Mutating a nanobody against an RHS repeat protein

The surface this nanobody covers is a stretch of strands and neighboring loops on an RHS repeat protein from Sphingomonadaceae. All structures and binding effects here come from computation, not measurement.

Target: MTDYEYASSHGGVTRVRGPAVGGVRPETRYSYGQYYAWTRAGSGSSFVRAATPVWLLSSERTCISSAMTSSGCAGGAADQVVTNYQYEAGNASRGSNLLLLGTAVTARNASGQTETLRTCYAYDDQGRRISETSPRANLSSCPS

Starting nanobody: EVQLVESGGGLVQAGGSLRLSCVASGINLSDRRVAWYRQPPGNERDWVATIIREFTHYADSVKGRFTVSRDNAKNTLYLQMNSLEPEDTATYYCWDRKLLIWGQGTLVTVSS

Here is the predicted structure of the unmutated complex.
Amino acid sequence: MTDYEYASSHGGVTRVRGPAVGGVRPETRYSYGQYYAWTRAGSGSSFVRAATPVWLLSSERTCISSAMTSSGCAGGAADQVVTNYQYEAGNASRGSNLLLLGTAVTARNASGQTETLRTCYAYDDQGRRISETSPRANLSSCPS
Amino acid sequence: EVQLVESGGGLVQAGGSLRLSCVASGINLSDRRVAWYRQPPGNERDWVATIIREFTHYADSVKGRFTVSRDNAKNTLYLQMNSLEPEDTATYYCWDRKLLIWGQGTLVTVSS
């Protein structure tokens, strides 16, 4: 008894509601962004932005224990968890195959403060994931 | 093929302690959102504790008495339960948020 909703514009899932537990359906809401690859221009050292972007998951929102409502978690901001996704950025001097560089989870910590814990990924020359870092609360982004 | 297996339940007197384990196979618990729930006899399943990366969250009824933790090397989620009360009597389940899967549960009975 899991329900799914999808964006009409790009077909990605936007909402998943699992079976109720104690009267509360665990729910995830997904947001997407448009991202551009950057590929090598001929045999030179420059890169060109792709003409057409790719829709990629940019964030997820969930509640820890309360129901998701139209105005947020019924348990308030302290019950909210947001996960943000970071992809390779490109420019004329740097390519991008839109590899996932990391994820950042933002939630209230034990002191009641909003904190972000980030996991970062490294890749080999063939795009295979070869390592991931432990979460680091102080990083503002994952290195390329 | 993905499994969560709880253990460590049993009979304990009020004021006592128990540690529950949830061993995962088929998934890596590192960086996953996993939780403990409990179902008292004849009642609905209630949220107990959640771990997300290094974040931990607890239901008010267990805060200060229970501690959730994770050993990534053993792919195991733990629930340390101290100062147990008869109202803590329940079957305890671990739950993976992403796959929406449950373990089989482990029974904890707290006698007065």

Numbering is sequential along each chain, not an antibody scheme. Each trial mutates the running best, initially this starting nanobody.

Problem: In CDR2, Arg53 hydrogen-bonds to target Thr103, Leu117 and Thr119, while His57 touches target Ile64 and bonds to the Arg108 backbone. True or false: Arg53Thr/His57Asp would cost predicted binding.

Solution: True, much is predicted to be lost. The model cannot place the variant reliably. Both side chains shrink, perhaps leaving gaps, but their effects cannot be separated.

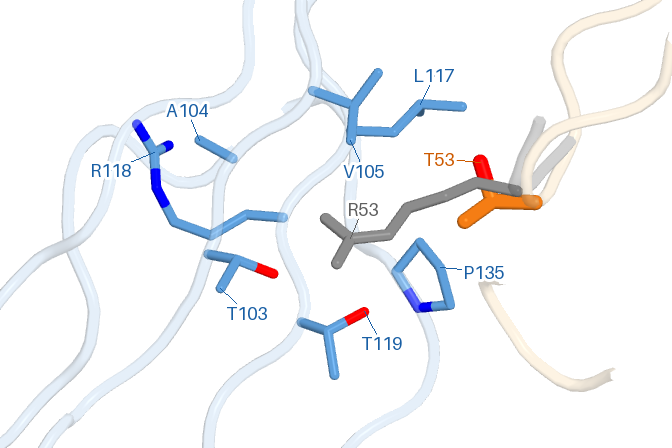
Arg53Thr overlaid on the earlier pose near target Thr103 and Leu117, with the old side chain gray, the new orange and target residues blue. Throughout, dashed lines are the polar contacts of just the one model drawn; only those that persist from model to model count as bonds in the text.

Problem: Thr56 in CDR2 has no lasting target contact. Tell me whether Thr56Ile leaves predicted binding better or worse.

Solution: Worse. Isoleucine makes no lasting contact either, and binder Arg53 loses its bond to the target Thr103 backbone, suggesting an indirect effect on the loop.

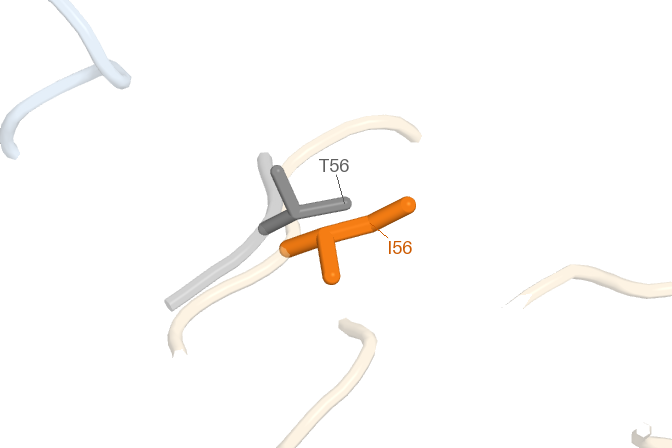
Thr56Ile, with no target residue close enough to draw.

Problem: Asp31 in CDR1 also lacks a steady partner. After Asp31Leu, is the nanobody expected to bind more or less avidly?

Solution: Far less avidly, it seems. No dependable complex emerges, and the contacts do not explain why.

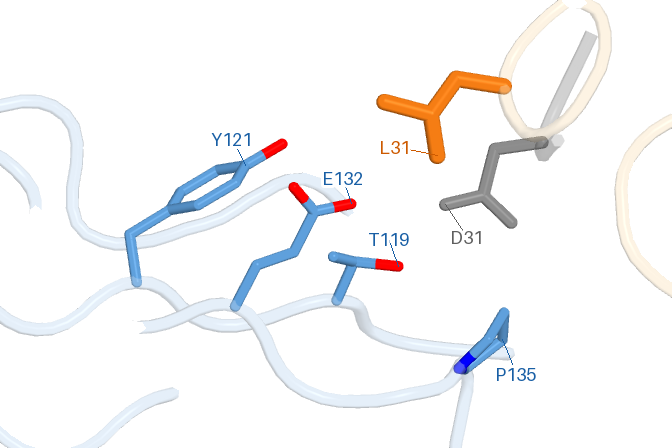
Asp31Leu near target Thr119, Tyr121, Glu132 and Pro135.

Problem: Arg97 in CDR3 hydrogen-bonds to target Thr28 and the Glu27 backbone, and touches Thr62. True or false: Arg97Phe would weaken modelled binding.

Solution: True, and by a wide margin. Phenylalanine rests against target Pro26, but its ring cannot replace the hydrogen bonds, which probably matters.

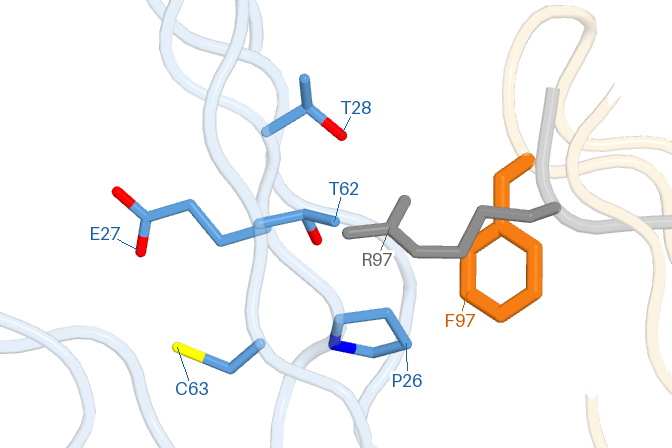
Arg97Phe beside target Pro26, Glu27, Thr28 and Thr62.

Problem: Phe55 in CDR2 lies against target Val105, Ala107, Arg108, Asn109, Glu115 and Leu117, whereas binder Asp31 has no steady contact. Does Asp31Val/Phe55Glu leave predicted binding better or worse?

Solution: Far worse. The variant finds no trustworthy position. Glutamate would bring negative charge to a partly hydrophobic patch near target Glu115, though either mutation could be responsible.

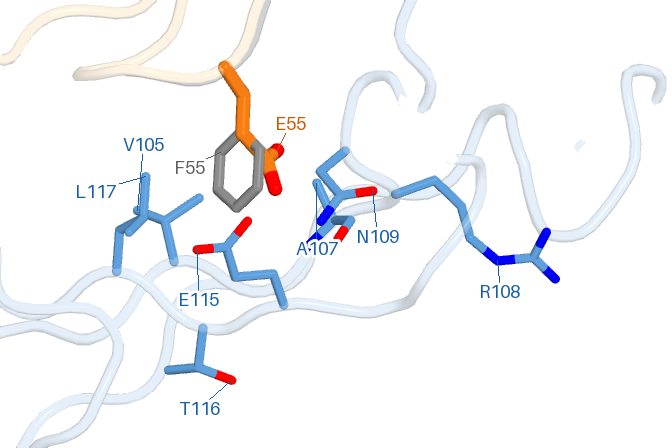
Phe55Glu overlaid on the earlier pose near target Val105, Glu115 and Leu117.

Problem: Phe55Ile alone puts a branched side chain on that same patch. Is the nanobody expected to bind more or less avidly?

Solution: Much less avidly, it seems, and its placement becomes uncertain. Hydrophobicity alone apparently cannot replace the flat ring.

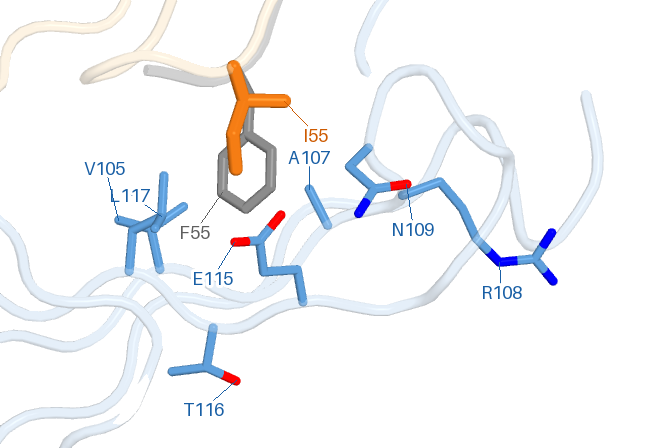
Phe55Ile overlaid on the earlier pose near target Val105, Ala107 and Leu117.

Problem: Phe55Tyr adds a hydroxyl to the ring covering that patch. True or false: this would cost predicted binding.

Solution: True, the predicted loss is large. Again no reliable complex forms. The hydroxyl may be poorly accommodated where the ring normally sits.

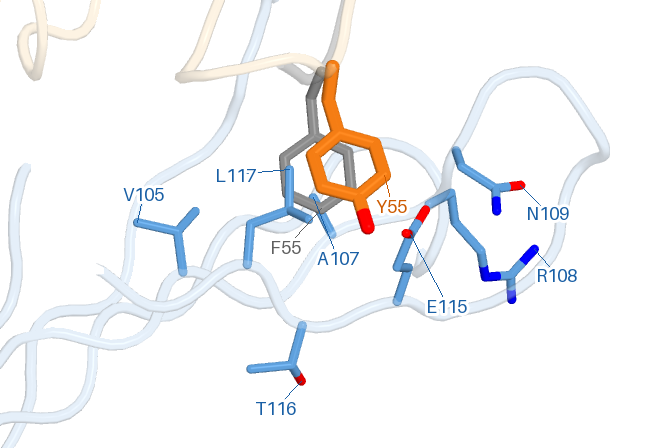
Phe55Tyr overlaid on the earlier pose near target Ala107, Asn109 and Glu115.

Problem: Thr50 in CDR2 only grazes target Ile64. Tell me whether Thr50Leu makes computed binding better or worse.

Solution: Far worse. The model cannot settle on a placement. The larger leucine may crowd the interface or neighboring binder residues.

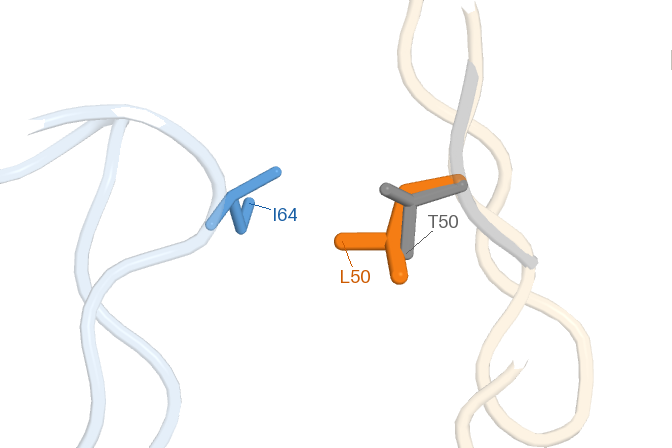
Thr50Leu overlaid on the earlier pose beside target Ile64.

Problem: Arg33 in CDR1 hydrogen-bonds to target Thr62 and the Cys63 and Ile64 backbone; binder His57 contacts target Ile64 and Arg108. After Arg33Glu/His57Val, is the nanobody expected to bind more or less avidly?

Solution: More avidly, it seems, and this becomes the running best. Glu33 keeps a bond to target Thr62, and Val57 touches Ile64. Binder Arg97 trades its bond with target Glu27 for the Cys63 and Ile64 backbone, while binder Arg53 loses two backbone bonds. Replacing Arg33 may free that site for Arg97, but neither mutation can be credited alone.

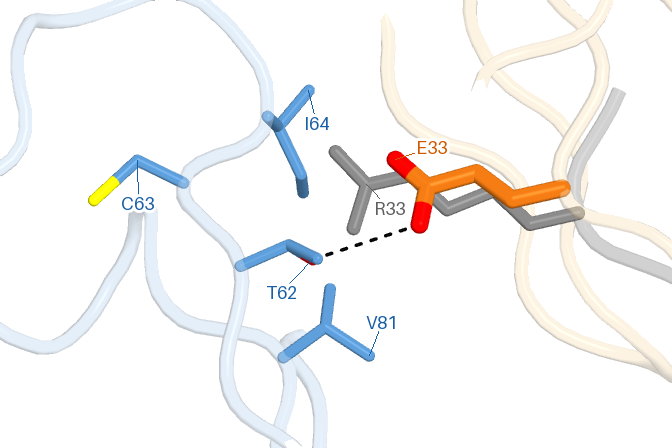
Arg33Glu beside target Thr62, Cys63 and Ile64.

Problem: Arg97 now touches target Thr62 and bonds to the Cys63 and Ile64 backbone. True or false: Arg97Phe would cost predicted binding in this setting.

Solution: True, the predicted loss is large, with no credible placement. The target backbone here probably needs a hydrogen-bonding partner.

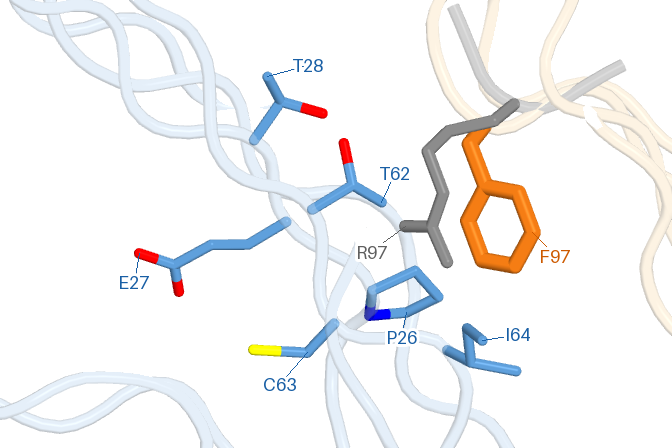
Arg97Phe near target Thr62, Cys63 and Ile64.

Problem: Phe55 still covers the target patch from Val105 to Leu117. Does Phe55Trp leave modelled binding better or worse?

Solution: Worse. Tryptophan hydrogen-bonds to target Glu115 and reaches Thr106, but leaves Arg108 and Asn109. Binder Glu54 swaps its contacts with target Leu117 and Pro135 for a salt bridge to Arg136. The larger ring seems to shift the fit.

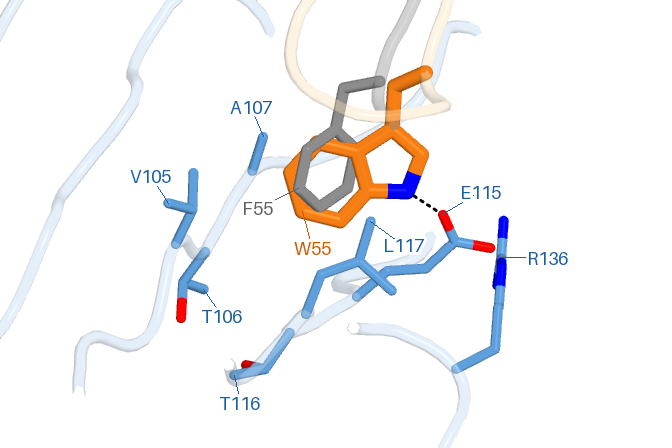
Phe55Trp among target Val105, Thr106, Glu115 and Leu117.

Problem: Arg97Asn puts a short polar side chain where arginine reaches target Thr62, Cys63 and Ile64. Is binding expected to be more or less avid?

Solution: Less avid, it seems. Asparagine merely brushes target Pro26, Thr28 and Thr62, and is probably too short to bond to the backbone.

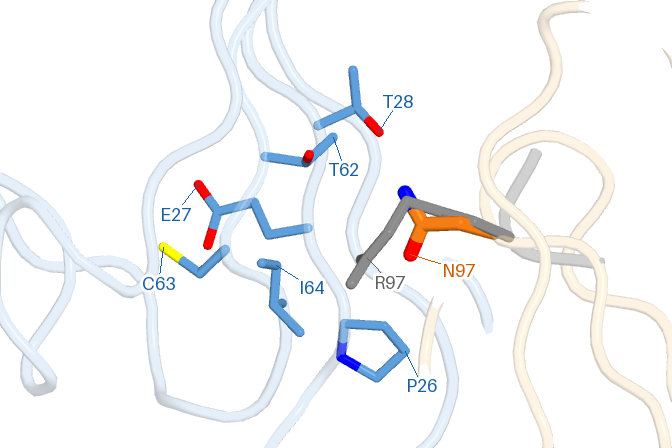
Arg97Asn near target Pro26, Thr28 and Thr62.

Problem: Val57 touches target Ile64. True or false: Val57Phe would cost predicted binding.

Solution: False; predicted binding improves, and the mutation is carried forward. Phenylalanine spans target Ile64 and Val81, plausibly burying more hydrophobic surface. This evidently outweighs the loss of some contacts elsewhere, including the bond from binder Arg97 to target Ile64.

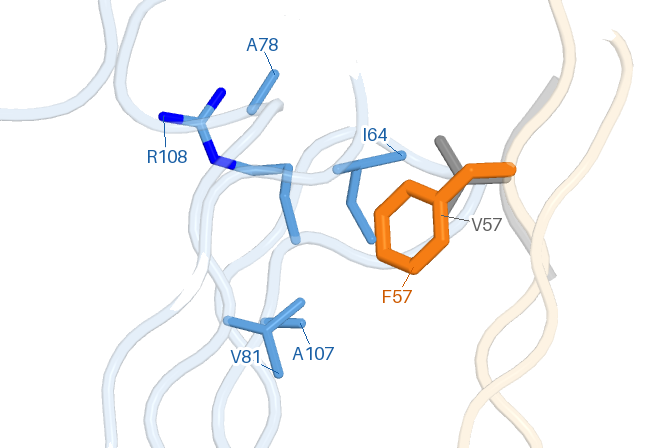
Val57Phe beside target Ile64, Ala78 and Val81.

Problem: Leu100 in CDR3 rests against target Gly18 and Pro26. Tell me whether Leu100Ser leaves predicted binding better or worse.

Solution: Worse. Serine only skims target Pro19. Framework contacts with target Val21 and Gly22 are lost, as is the salt bridge from binder Lys98 to target Glu60. Leucine's bulk may steady this edge.

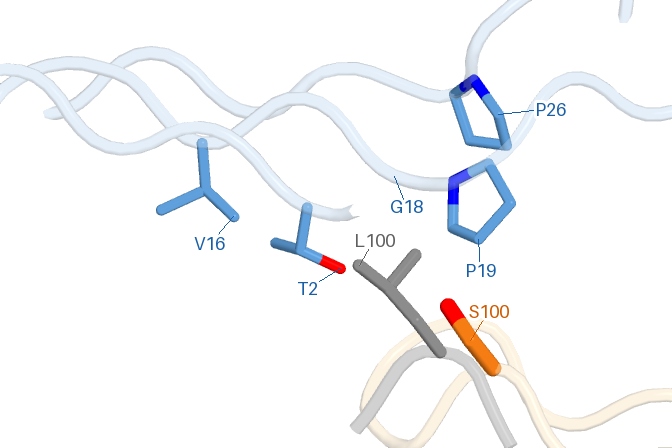
Leu100Ser near target Gly18, Pro19 and Pro26.

Problem: Arg53 now hydrogen-bonds to target Thr103 and Thr119 and touches Val105. After Arg53Leu, is the nanobody expected to bind more or less avidly?

Solution: More avidly, it seems, giving a new running best. Leucine gives up the hydrogen bonds and nestles against target Val105, Leu117 and Pro135. These nonpolar neighbors probably suit it better than a charged group.

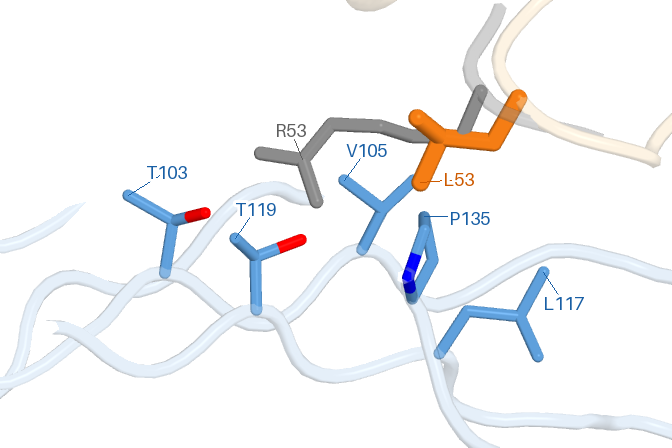
Arg53Leu among target Thr103, Val105, Leu117 and Pro135.

Problem: Leu53 sits against those three nonpolar target residues. True or false: Leu53Ile would cost predicted binding.

Solution: False; predicted binding is about retained. Isoleucine meets the same partners, suggesting that either branching pattern fits. The running best keeps leucine.

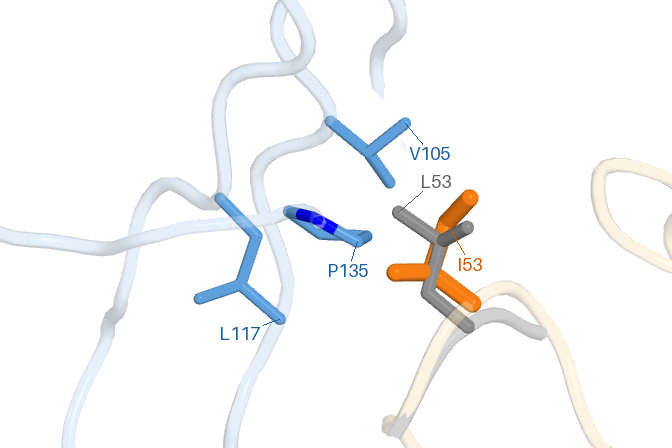
Leu53Ile beside target Val105, Leu117 and Pro135.

Problem: Ile52 in CDR2 touches target Val81 and Val105, while binder Arg97 contacts target Thr62 and bonds to the Cys63 backbone. Does Ile52Leu/Arg97Tyr leave predicted binding better or worse?

Solution: Neither; it looks about equal, and the pair is not adopted. Leu52 keeps both contacts. Tyr97 touches target Ile64 and bonds to its backbone. Tyrosine may combine the reach that asparagine lacks with the polar tip that phenylalanine lacks, although the paired mutations could mask each other's effects.

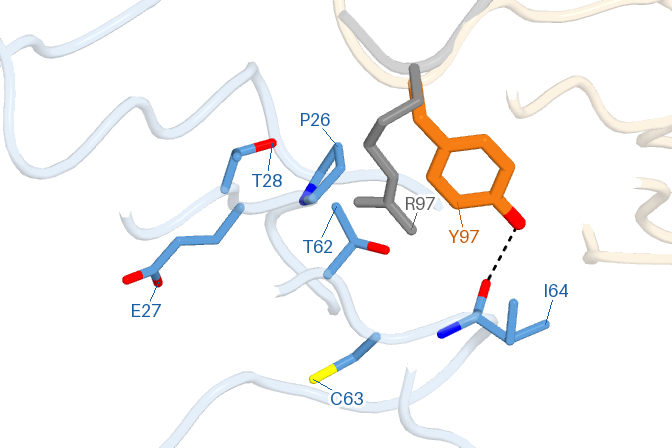
Arg97Tyr near target Thr62, Cys63 and Ile64.

The overall best carries Arg33Glu/Arg53Leu/His57Phe. It is predicted to bind far better than the starting nanobody, with a confidently modelled interface.

Final nanobody: EVQLVESGGGLVQAGGSLRLSCVASGINLSDREVAWYRQPPGNERDWVATIILEFTFYADSVKGRFTVSRDNAKNTLYLQMNSLEPEDTATYYCWDRKLLIWGQGTLVTVSS

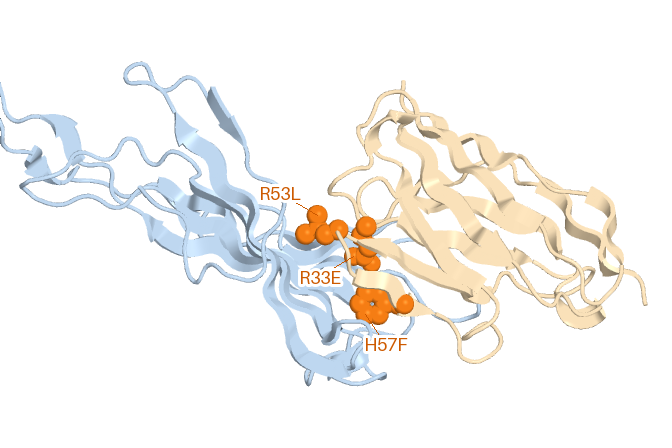
The final complex, with the target pale blue, the binder pale orange and side chains that differ from the start as orange spheres.

The predictions favor a largely hydrophobic CDR2 against this target: phenylalanine at 55 over target Val105, Ala107 and Leu117, leucine or isoleucine at 53 beside Pro135, and phenylalanine at 57 across Ile64 and Val81, with an aliphatic residue at 52. At binder position 97 they favor a long hydrogen-bond donor that reaches the target Cys63 or Ile64 backbone. Binder Glu33 bonds to target Thr62, though its own contribution is untested, and binder Leu100 supplies useful bulk near target Pro26.

The predictions argue against replacing the binder's Phe55, even with another aromatic, and against phenylalanine or asparagine at 97 or serine at 100. They also disfavor the larger hydrophobic residues tried at binder positions 31, 50 and 56, where little direct contact does not mean freedom to mutate.